Side-chain choices for a minibinder against a Sphingomonas DUF1579 protein

A binder for this site on the DUF1579 domain-containing protein from Sphingomonas faces two kinds of chemistry at once. The target's strands carry alanine, glycine and serine, small residues that leave the backbone within reach, while arginine, lysine and a few acids add charges that are costly to shield from water.

The target sequence is: MGSPAPAELQVLAPLLGDWSIATRVQTAESPGRELRFAGKARARLAYNGQFIQLDGSASDGKEREEYVVLYRYDSARRVYRRWYFSSIGLASEFVGRWDGATKTMTWTLLNPSPGRTGVLTDTLRPDGFSTDVVYRDDTGKVTRHAVLTAARLGSPAPN

The starting design, an 87-residue minibinder, is: GVDALRKYYAAAKARYEKLAAEASDSDEAKELVDFGKDVLEELAKILKKLEDPDLSDEERQELIDAFNSYAFILDVALDNLEEENKQ

Predicted complex (target, then binder):
Amino acid sequence: MGSPAPAELQVLAPLLGDWSIATRVQTAESPGRELRFAGKARARLAYNGQFIQLDGSASDGKEREEYVVLYRYDSARRVYRRWYFSSIGLASEFVGRWDGATKTMTWTLLNPSPGRTGVLTDTLRPDGFSTDVVYRDDTGKVTRHAVLTAARLGSPAPN
Amino acid sequence: GVDALRKYYAAAKARYEKLAAEASDSDEAKELVDFGKDVLEELAKILKKLEDPDLSDEERQELIDAFNSYAFILDVALDNLEEENKQ
């Protein structure tokens, strides 16, 4: 028998809808060069309201990537969960903490390689959201920094 | 003020029209053209809302902030379309 959808997932409800997204990325492999991506995403409730599922795409003008993000509140462990999967074969899992005062979700990479870290910070607003992404190697050096800006597109009917 | 946003929109729309007219038939180019069109439409909607004389200062600032987010996104999309057109 399925559990009712957790009320705690509602803090992520501002993610729902259609989005235009731009992302700026800086990596240690290309210092001083900013990679820039643009694309659409759609987030909706999925699997009887147990998840928010965000499906998106991004292009830098040469290549296009597709991805999915799944968001959940894990009632048994009292943490938020985030999974990311992409068309280039990337997969990652995070656990999250919500801060109601700042309207931010801080996602920490689960089971990284020893000494490495990954942190994503989502800041949610009714009309948009932003994400700050920082990955570090085992010396604490930033290996990837990304800033994502999302602005809502119109609200077509779901499905 | 609002005049600066209107000037940006006019310039961005002109840039979009040029880049879209030069765009190839590739799936990537078609997607960027469609995306840029959608973002321009959102900018136009915001400019229309900014014509309302009854807006509070807070409502006006929220619309300006939204415009600037869309403008940033549009600039990235048009830069990427320009790069695609160079292929």

The binder meets the site with its second and third helices. Each step makes one mutation in the parent sequence, meaning the best binder so far. All structures, and all verdicts on binding, are computed rather than measured.

1. Tyr70Phe leaves the binder's predicted hold on the target far tighter than that of the starting design. On helix 3, the tyrosine lies against target Ala151 and Arg152 and hydrogen bonds to the Arg152 backbone. Phenylalanine gives up that bond and rests on target Ala151 and Leu153, which suggests that this patch suits a ring without a polar hydroxyl. Among other shifts, binder Glu83 gains a salt bridge to target Arg36. The mutation is carried forward.

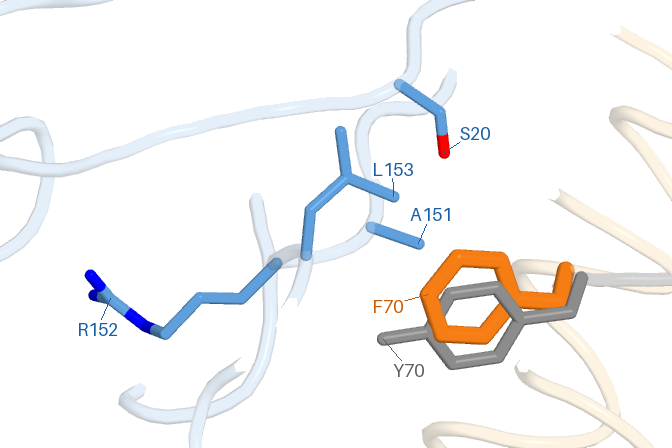
Tyr70Phe near target Ala151, Arg152 and Leu153, with the old side chain gray, the new one orange and target residues blue. These views use one predicted model apiece and draw its polar contacts as dashes; the discussion ignores those that don't recur across predictions.

2. Bearing Ile73Tyr, the binder is predicted to bind far less strongly than the parent sequence. Ile73, on helix 3, spans two target strands, touching Ser20 through Ala22 and Thr149 through Ala151. The variant cannot be placed reliably on the target, but a long aromatic side chain plausibly does not fit where the helix comes so close. Ile73 stays.

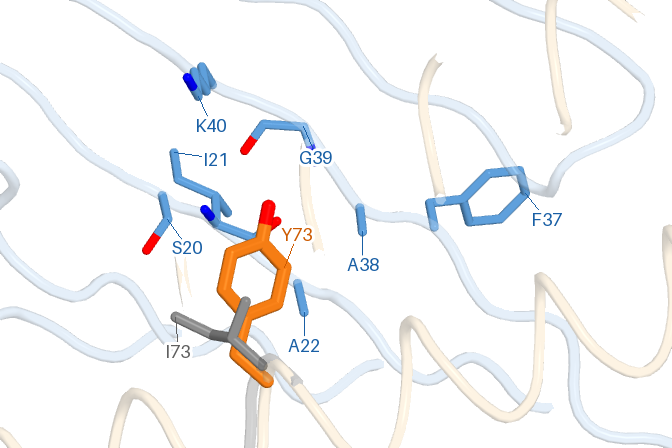
Ile73Tyr laid onto the earlier design's pose, with target Ser20 to Ala22 and Phe37 to Lys40.

3. In the Ala66Gly variant, computed recognition of the target is far poorer than in the parent sequence. Ala66 only grazes target Asp127, and the variant has no dependable bound structure, so contacts do not explain the loss. Glycine's flexibility may destabilize helix 3. The alanine is retained.

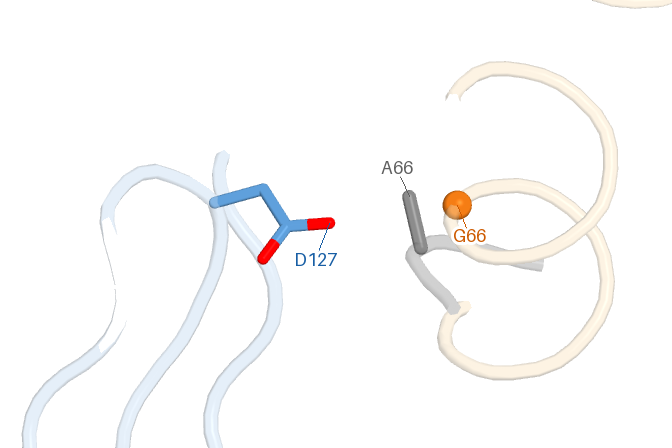
Ala66Gly beside target Asp127.

4. For the Glu31Gln variant, the interface is predicted to bind far worse. Glu31, on helix 2, leans on target Arg64 and forms a salt bridge with it. Glutamine has a similar shape but no charge, and it brings a hydrogen bond donor. With no trustworthy placement of the variant, it is unclear which difference matters. The parent sequence stands.

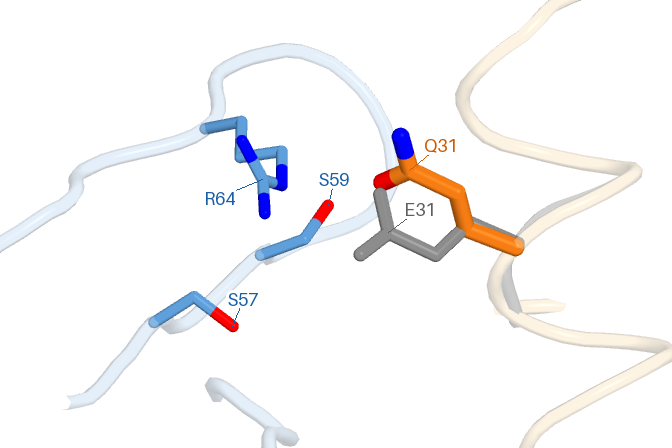
Glu31Gln with target Ser57, Ser59 and Arg64.

5. Glu84His leaves the modelled hold on the target tighter than in the parent sequence. Near the end of helix 3, the glutamate simply touches Gly61 in a target loop. Histidine keeps that contact and adds a hydrogen bond to the glycine's backbone, a likely source of the gain. Binder Val76 also picks up target Phe37 and Ala38, while binder Glu28 and Leu32 lose touch with the loop. His84 joins the parent sequence.

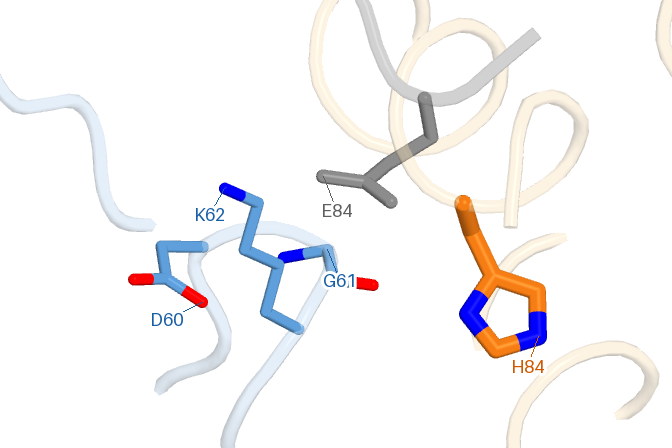
Glu84His alongside target Asp60, Gly61 and Lys62.

6. With Val39Phe, the binder is expected to bind the target far less strongly. Val39, on helix 2, makes only glancing contact with target Ser20, and no convincing complex emerges with phenylalanine. The large ring may crowd the interface or the binder's own helices, though the contacts cannot settle this. Val39 is kept.

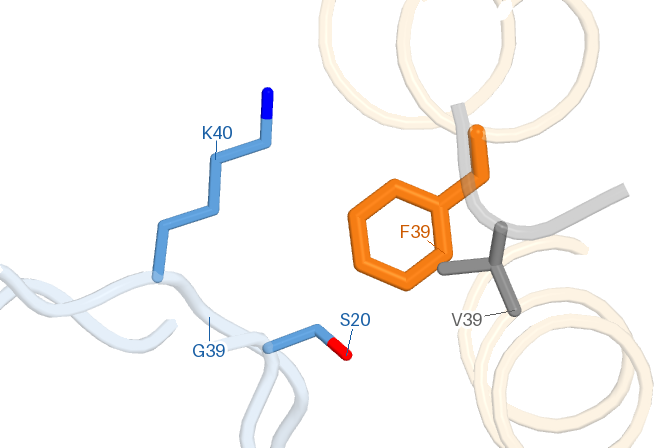
Val39Phe near target Ser20, Gly39 and Lys40.

7. In the Ile73Tyr variant, now made on the parent sequence carrying His84, predicted recognition is again far poorer. Isoleucine still covers the target strands around Ala22 and Ala151, and tyrosine again leaves the binder's position uncertain. The extra hydrogen bond at the end of the helix apparently cannot offset a poor fit here, and the mutation is dropped.

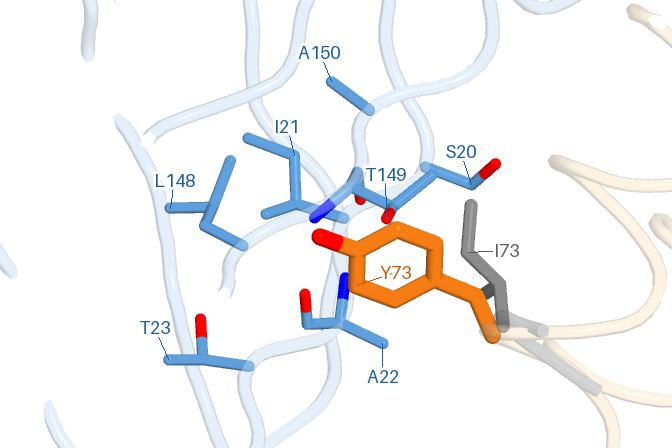
Ile73Tyr overlaid on the earlier design's pose, with target Ser20 to Thr23 and Leu148 to Ala150.

8. For the Glu28Val variant, the modelled interface binds about as well as before. Glu28, on helix 2, has no lasting partner in this parent sequence, whereas valine touches target Gly61. Elsewhere, binder Asp79 trades its salt bridge with target Arg36 for one with Arg24, and binder Val76 loses target Ala38. The gains and losses seem to cancel, and Glu28 remains.

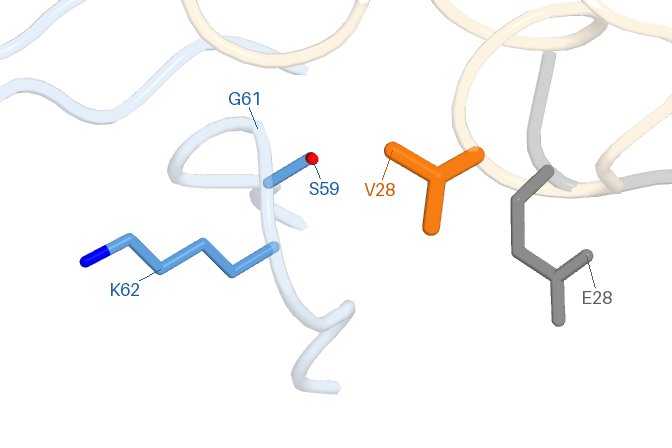
Glu28Val with target Ser59, Gly61 and Lys62.

9. Lys49Glu loosens the binder's predicted hold relative to the parent sequence. From helix 2, the lysine reaches the target's C-terminal stretch, hydrogen bonding to the Pro156 backbone and lying against Ala157 and Pro158. Glutamate keeps none of these contacts, probably because it is shorter and cannot donate a hydrogen bond to a carbonyl. Lys49 stays.

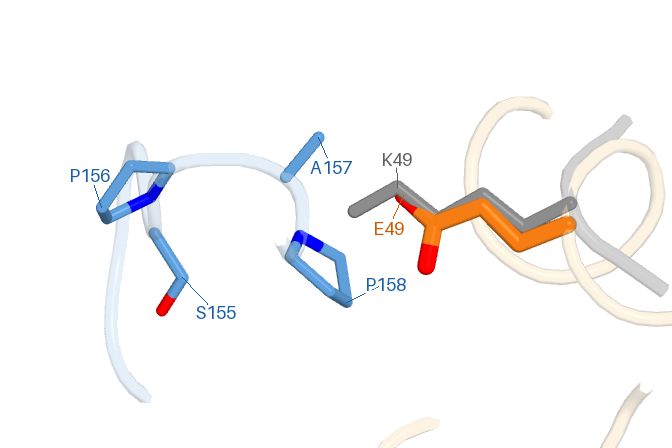
Lys49Glu beside target Ser155 through Pro158.

10. Bearing Phe35Val, the binder is computed to bind more strongly. The phenylalanine on helix 2 covers target Ser20, Ala38, Gly39 and Lys40, while valine touches just Gly39 and Lys40. The smaller side chain may let the helix settle better, since binder Asp27 now meets target Arg64 and the backbone of binder Glu28 hydrogen bonds to target Ser59. A residue can thus cover less surface while its neighbours find new partners. Val35 is carried forward.

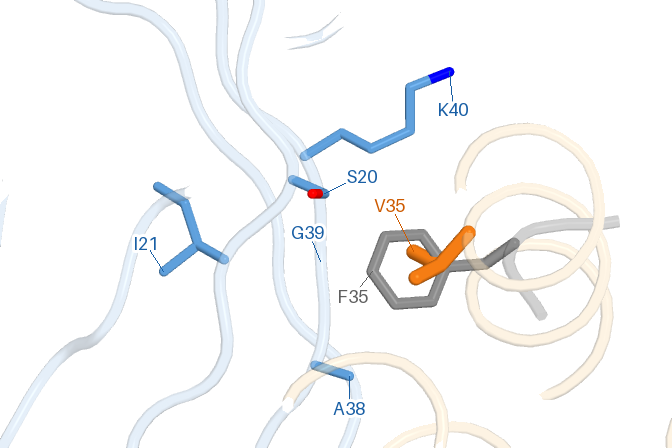
Phe35Val against target Ser20, Ala38, Gly39 and Lys40.

11. In the Asp79Glu variant, predicted recognition roughly equals that of the parent sequence. Asp79, on helix 3, forms a salt bridge with target Arg36. The longer glutamate pairs with both Arg36 and Arg24 of the target, but also approaches target Glu34, whose like charge may cancel the benefit. The mutation is not adopted.

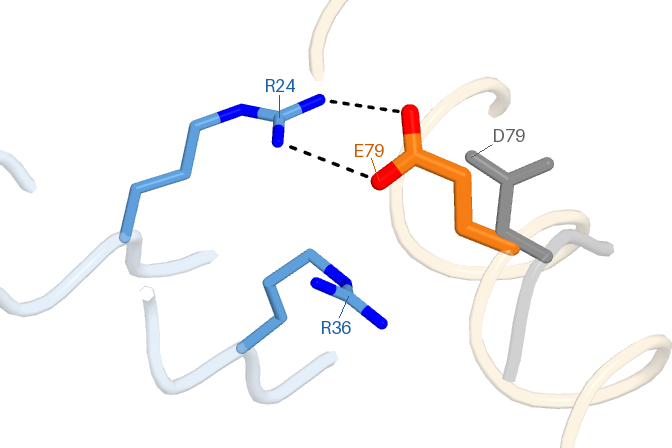
Asp79Glu with target Arg24 and Arg36.

12. For the Glu31Ile variant, the interface is expected to bind much as before. In this parent sequence, Glu31 hydrogen bonds to target Ser57 and the Lys40 backbone as well as pairing with Arg64. Isoleucine instead nestles against target Ala58, Ser59 and Arg64, and binder Asp27 takes up a salt bridge to that arginine. Packing and a substitute acid may compensate, so a negative charge at this position is not indispensable. Glu31 is retained.

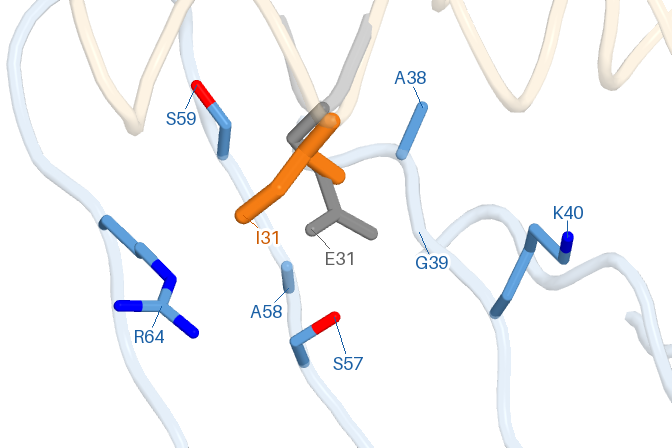
Glu31Ile among target Lys40, Ser57, Ala58, Ser59 and Arg64.

13. Ser69Arg leaves the computed hold on the target about as it was. The serine on helix 3 just brushes target Thr149 and Ala151. Arginine reaches target Asp127 to form a salt bridge, but also comes close to target Arg125, so attraction and repulsion plausibly balance. The parent sequence keeps Ser69.

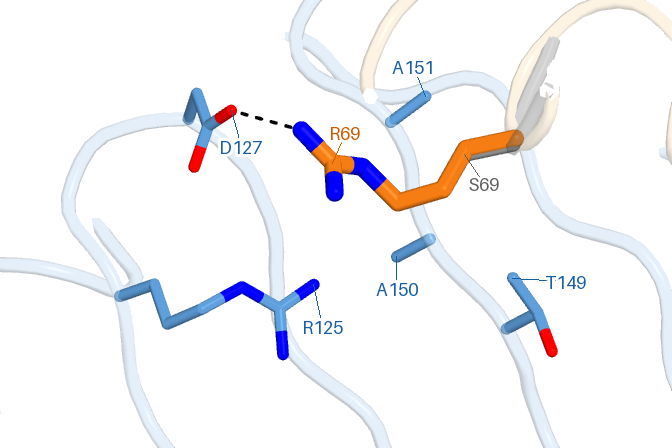
Ser69Arg near target Arg125, Asp127, Thr149 and Ala151.

14. Carrying Glu31Lys, the binder is predicted to bind far less strongly. Lysine still touches target Arg64, but the glutamate's salt bridge and hydrogen bonds are gone, as is the bond from the binder's Glu28 backbone to target Ser59. Unlike isoleucine, lysine finds no new packing partner, and it puts a positive charge beside an arginine, which probably adds to the cost. The mutation is discarded.

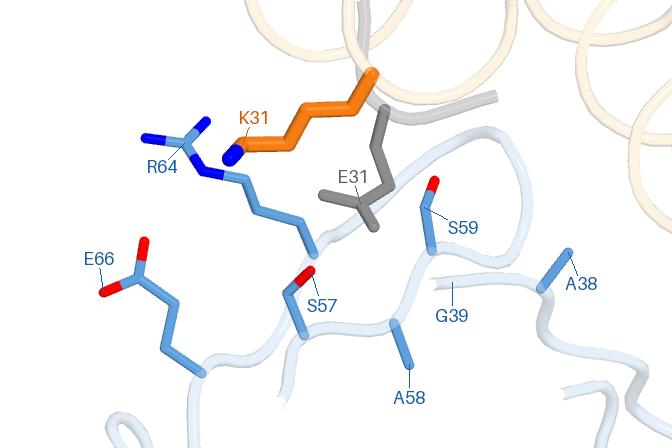
Glu31Lys with target Ser57, Ser59, Arg64 and Glu66.

15. In the Leu32Asp variant, modelled recognition is poorer than in the parent sequence. Leu32, on helix 2, rests against target Ser59, and aspartate turns that contact into a hydrogen bond. However, binder Asp27, Glu31 and Val35 lose packing against target Arg64, Ser57 and Lys40, respectively. The new bond may not repay those losses and the cost of drawing a carboxylate out of water. Leu32 stays.

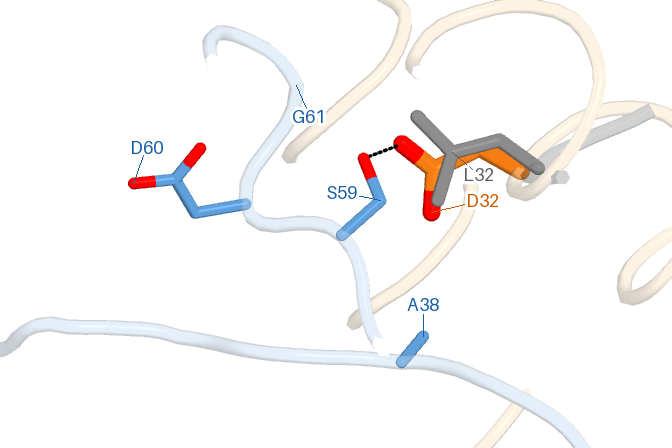
Leu32Asp beside target Ala38, Ser59, Asp60 and Gly61.

16. For the Glu62Asp variant, the interface binds about the same in the prediction. Glu62, on helix 3, scarcely reaches target Asp127, and the shorter aspartate has no persistent contact. Keeping the charge at such a peripheral position appears to change little, and the parent sequence stands.

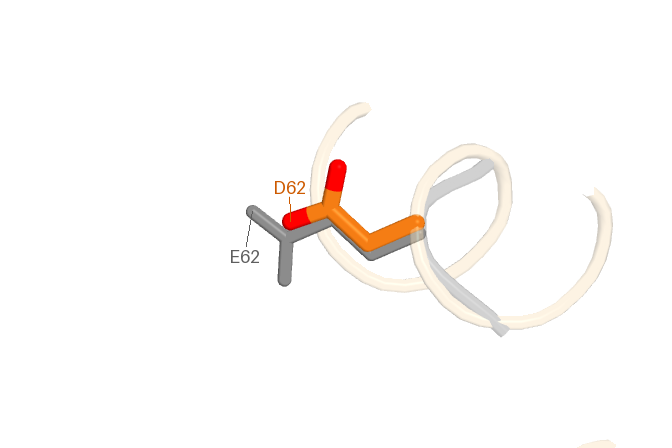
Glu62Asp, with no target residue close enough to be drawn.

17. Phe72Glu leaves the predicted hold essentially where it was. The ring on helix 3 lies across target Ala22, Arg24 and Thr149. Glutamate loses the alanine, keeps the threonine and forms a salt bridge with the arginine. Because arginine offers both a surface to lean on and a charge to pair with, either chemistry seems to serve. Phe72 remains.

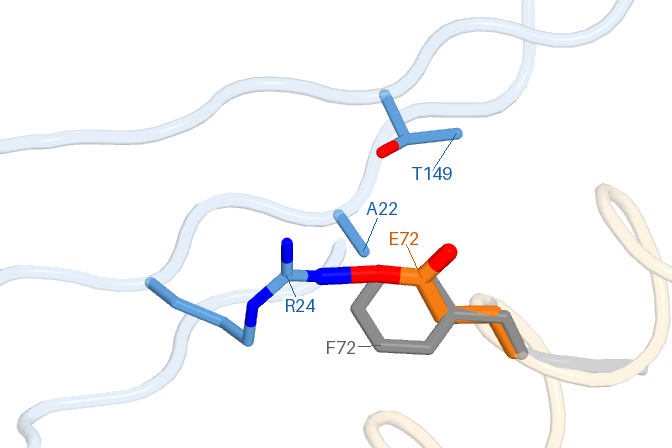
Phe72Glu with target Ala22, Arg24 and Thr149.

18. Bearing Gln87Val, the binder is expected to bind with nearly unchanged strength. This is the binder's C-terminal residue, just beyond helix 3, and neither side chain engages the target consistently, which likely explains the indifference. The mutation is not kept.

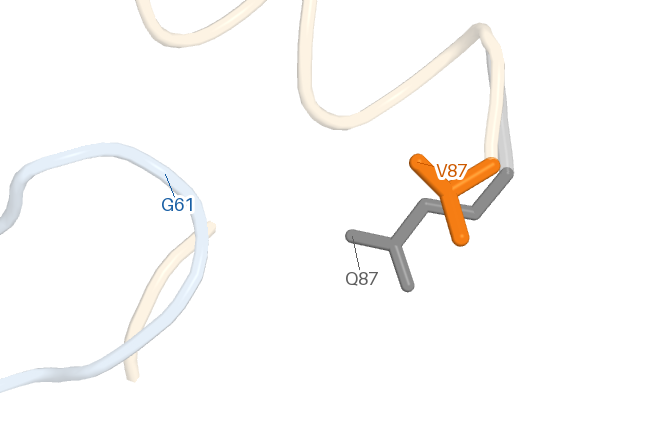
Gln87Val near target Gly61.

The best design of the series is Phe35Val/Tyr70Phe/Glu84His, which is predicted to bind far better than the starting design and has a confidently modelled interface.

Its sequence is: GVDALRKYYAAAKARYEKLAAEASDSDEAKELVDVGKDVLEELAKILKKLEDPDLSDEERQELIDAFNSFAFILDVALDNLEEHNKQ

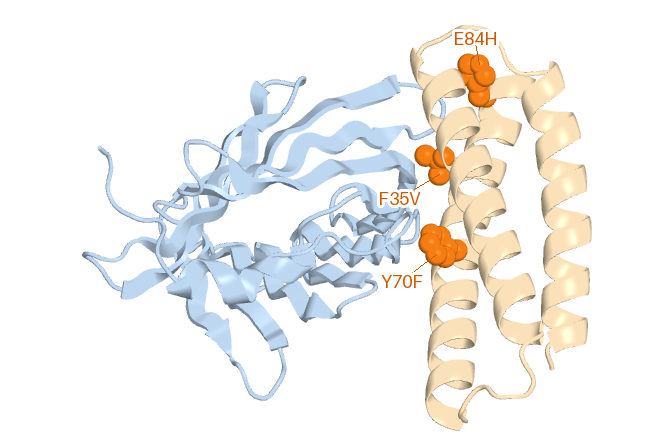
The whole final complex, with the target pale blue, the binder pale orange and the side chains that differ from the start as orange spheres.

The predictions favor a binder with a closely fitted nonpolar centre. On helix 3, Ile73 and Val76 cover the strands around target Ala22, and phenylalanine is much preferred to tyrosine at binder position 70, beside target Ala151. On helix 2, valine is favored over phenylalanine at position 35, above target Gly39, and leucine over aspartate at position 32.

Around that centre, the models favor polar groups that meet the target's backbone and basic side chains. Binder Glu42, Asp79, Asn80 and His84 all serve this way, with histidine preferred to glutamate beside target Gly61. Binder Asp34 and Asp38 pair with target Lys40, and binder Glu31 with target Arg64. Some positions facing arginine accept either an acid or nonpolar packing: glutamate or isoleucine at 31, and glutamate or phenylalanine at 72.

The predictions argue against tyrosine at binder position 73, phenylalanine at 39, glycine at 66, glutamine or lysine at 31, and glutamate in place of Lys49. They also show no clear reward for an added salt bridge that brings a like charge close by.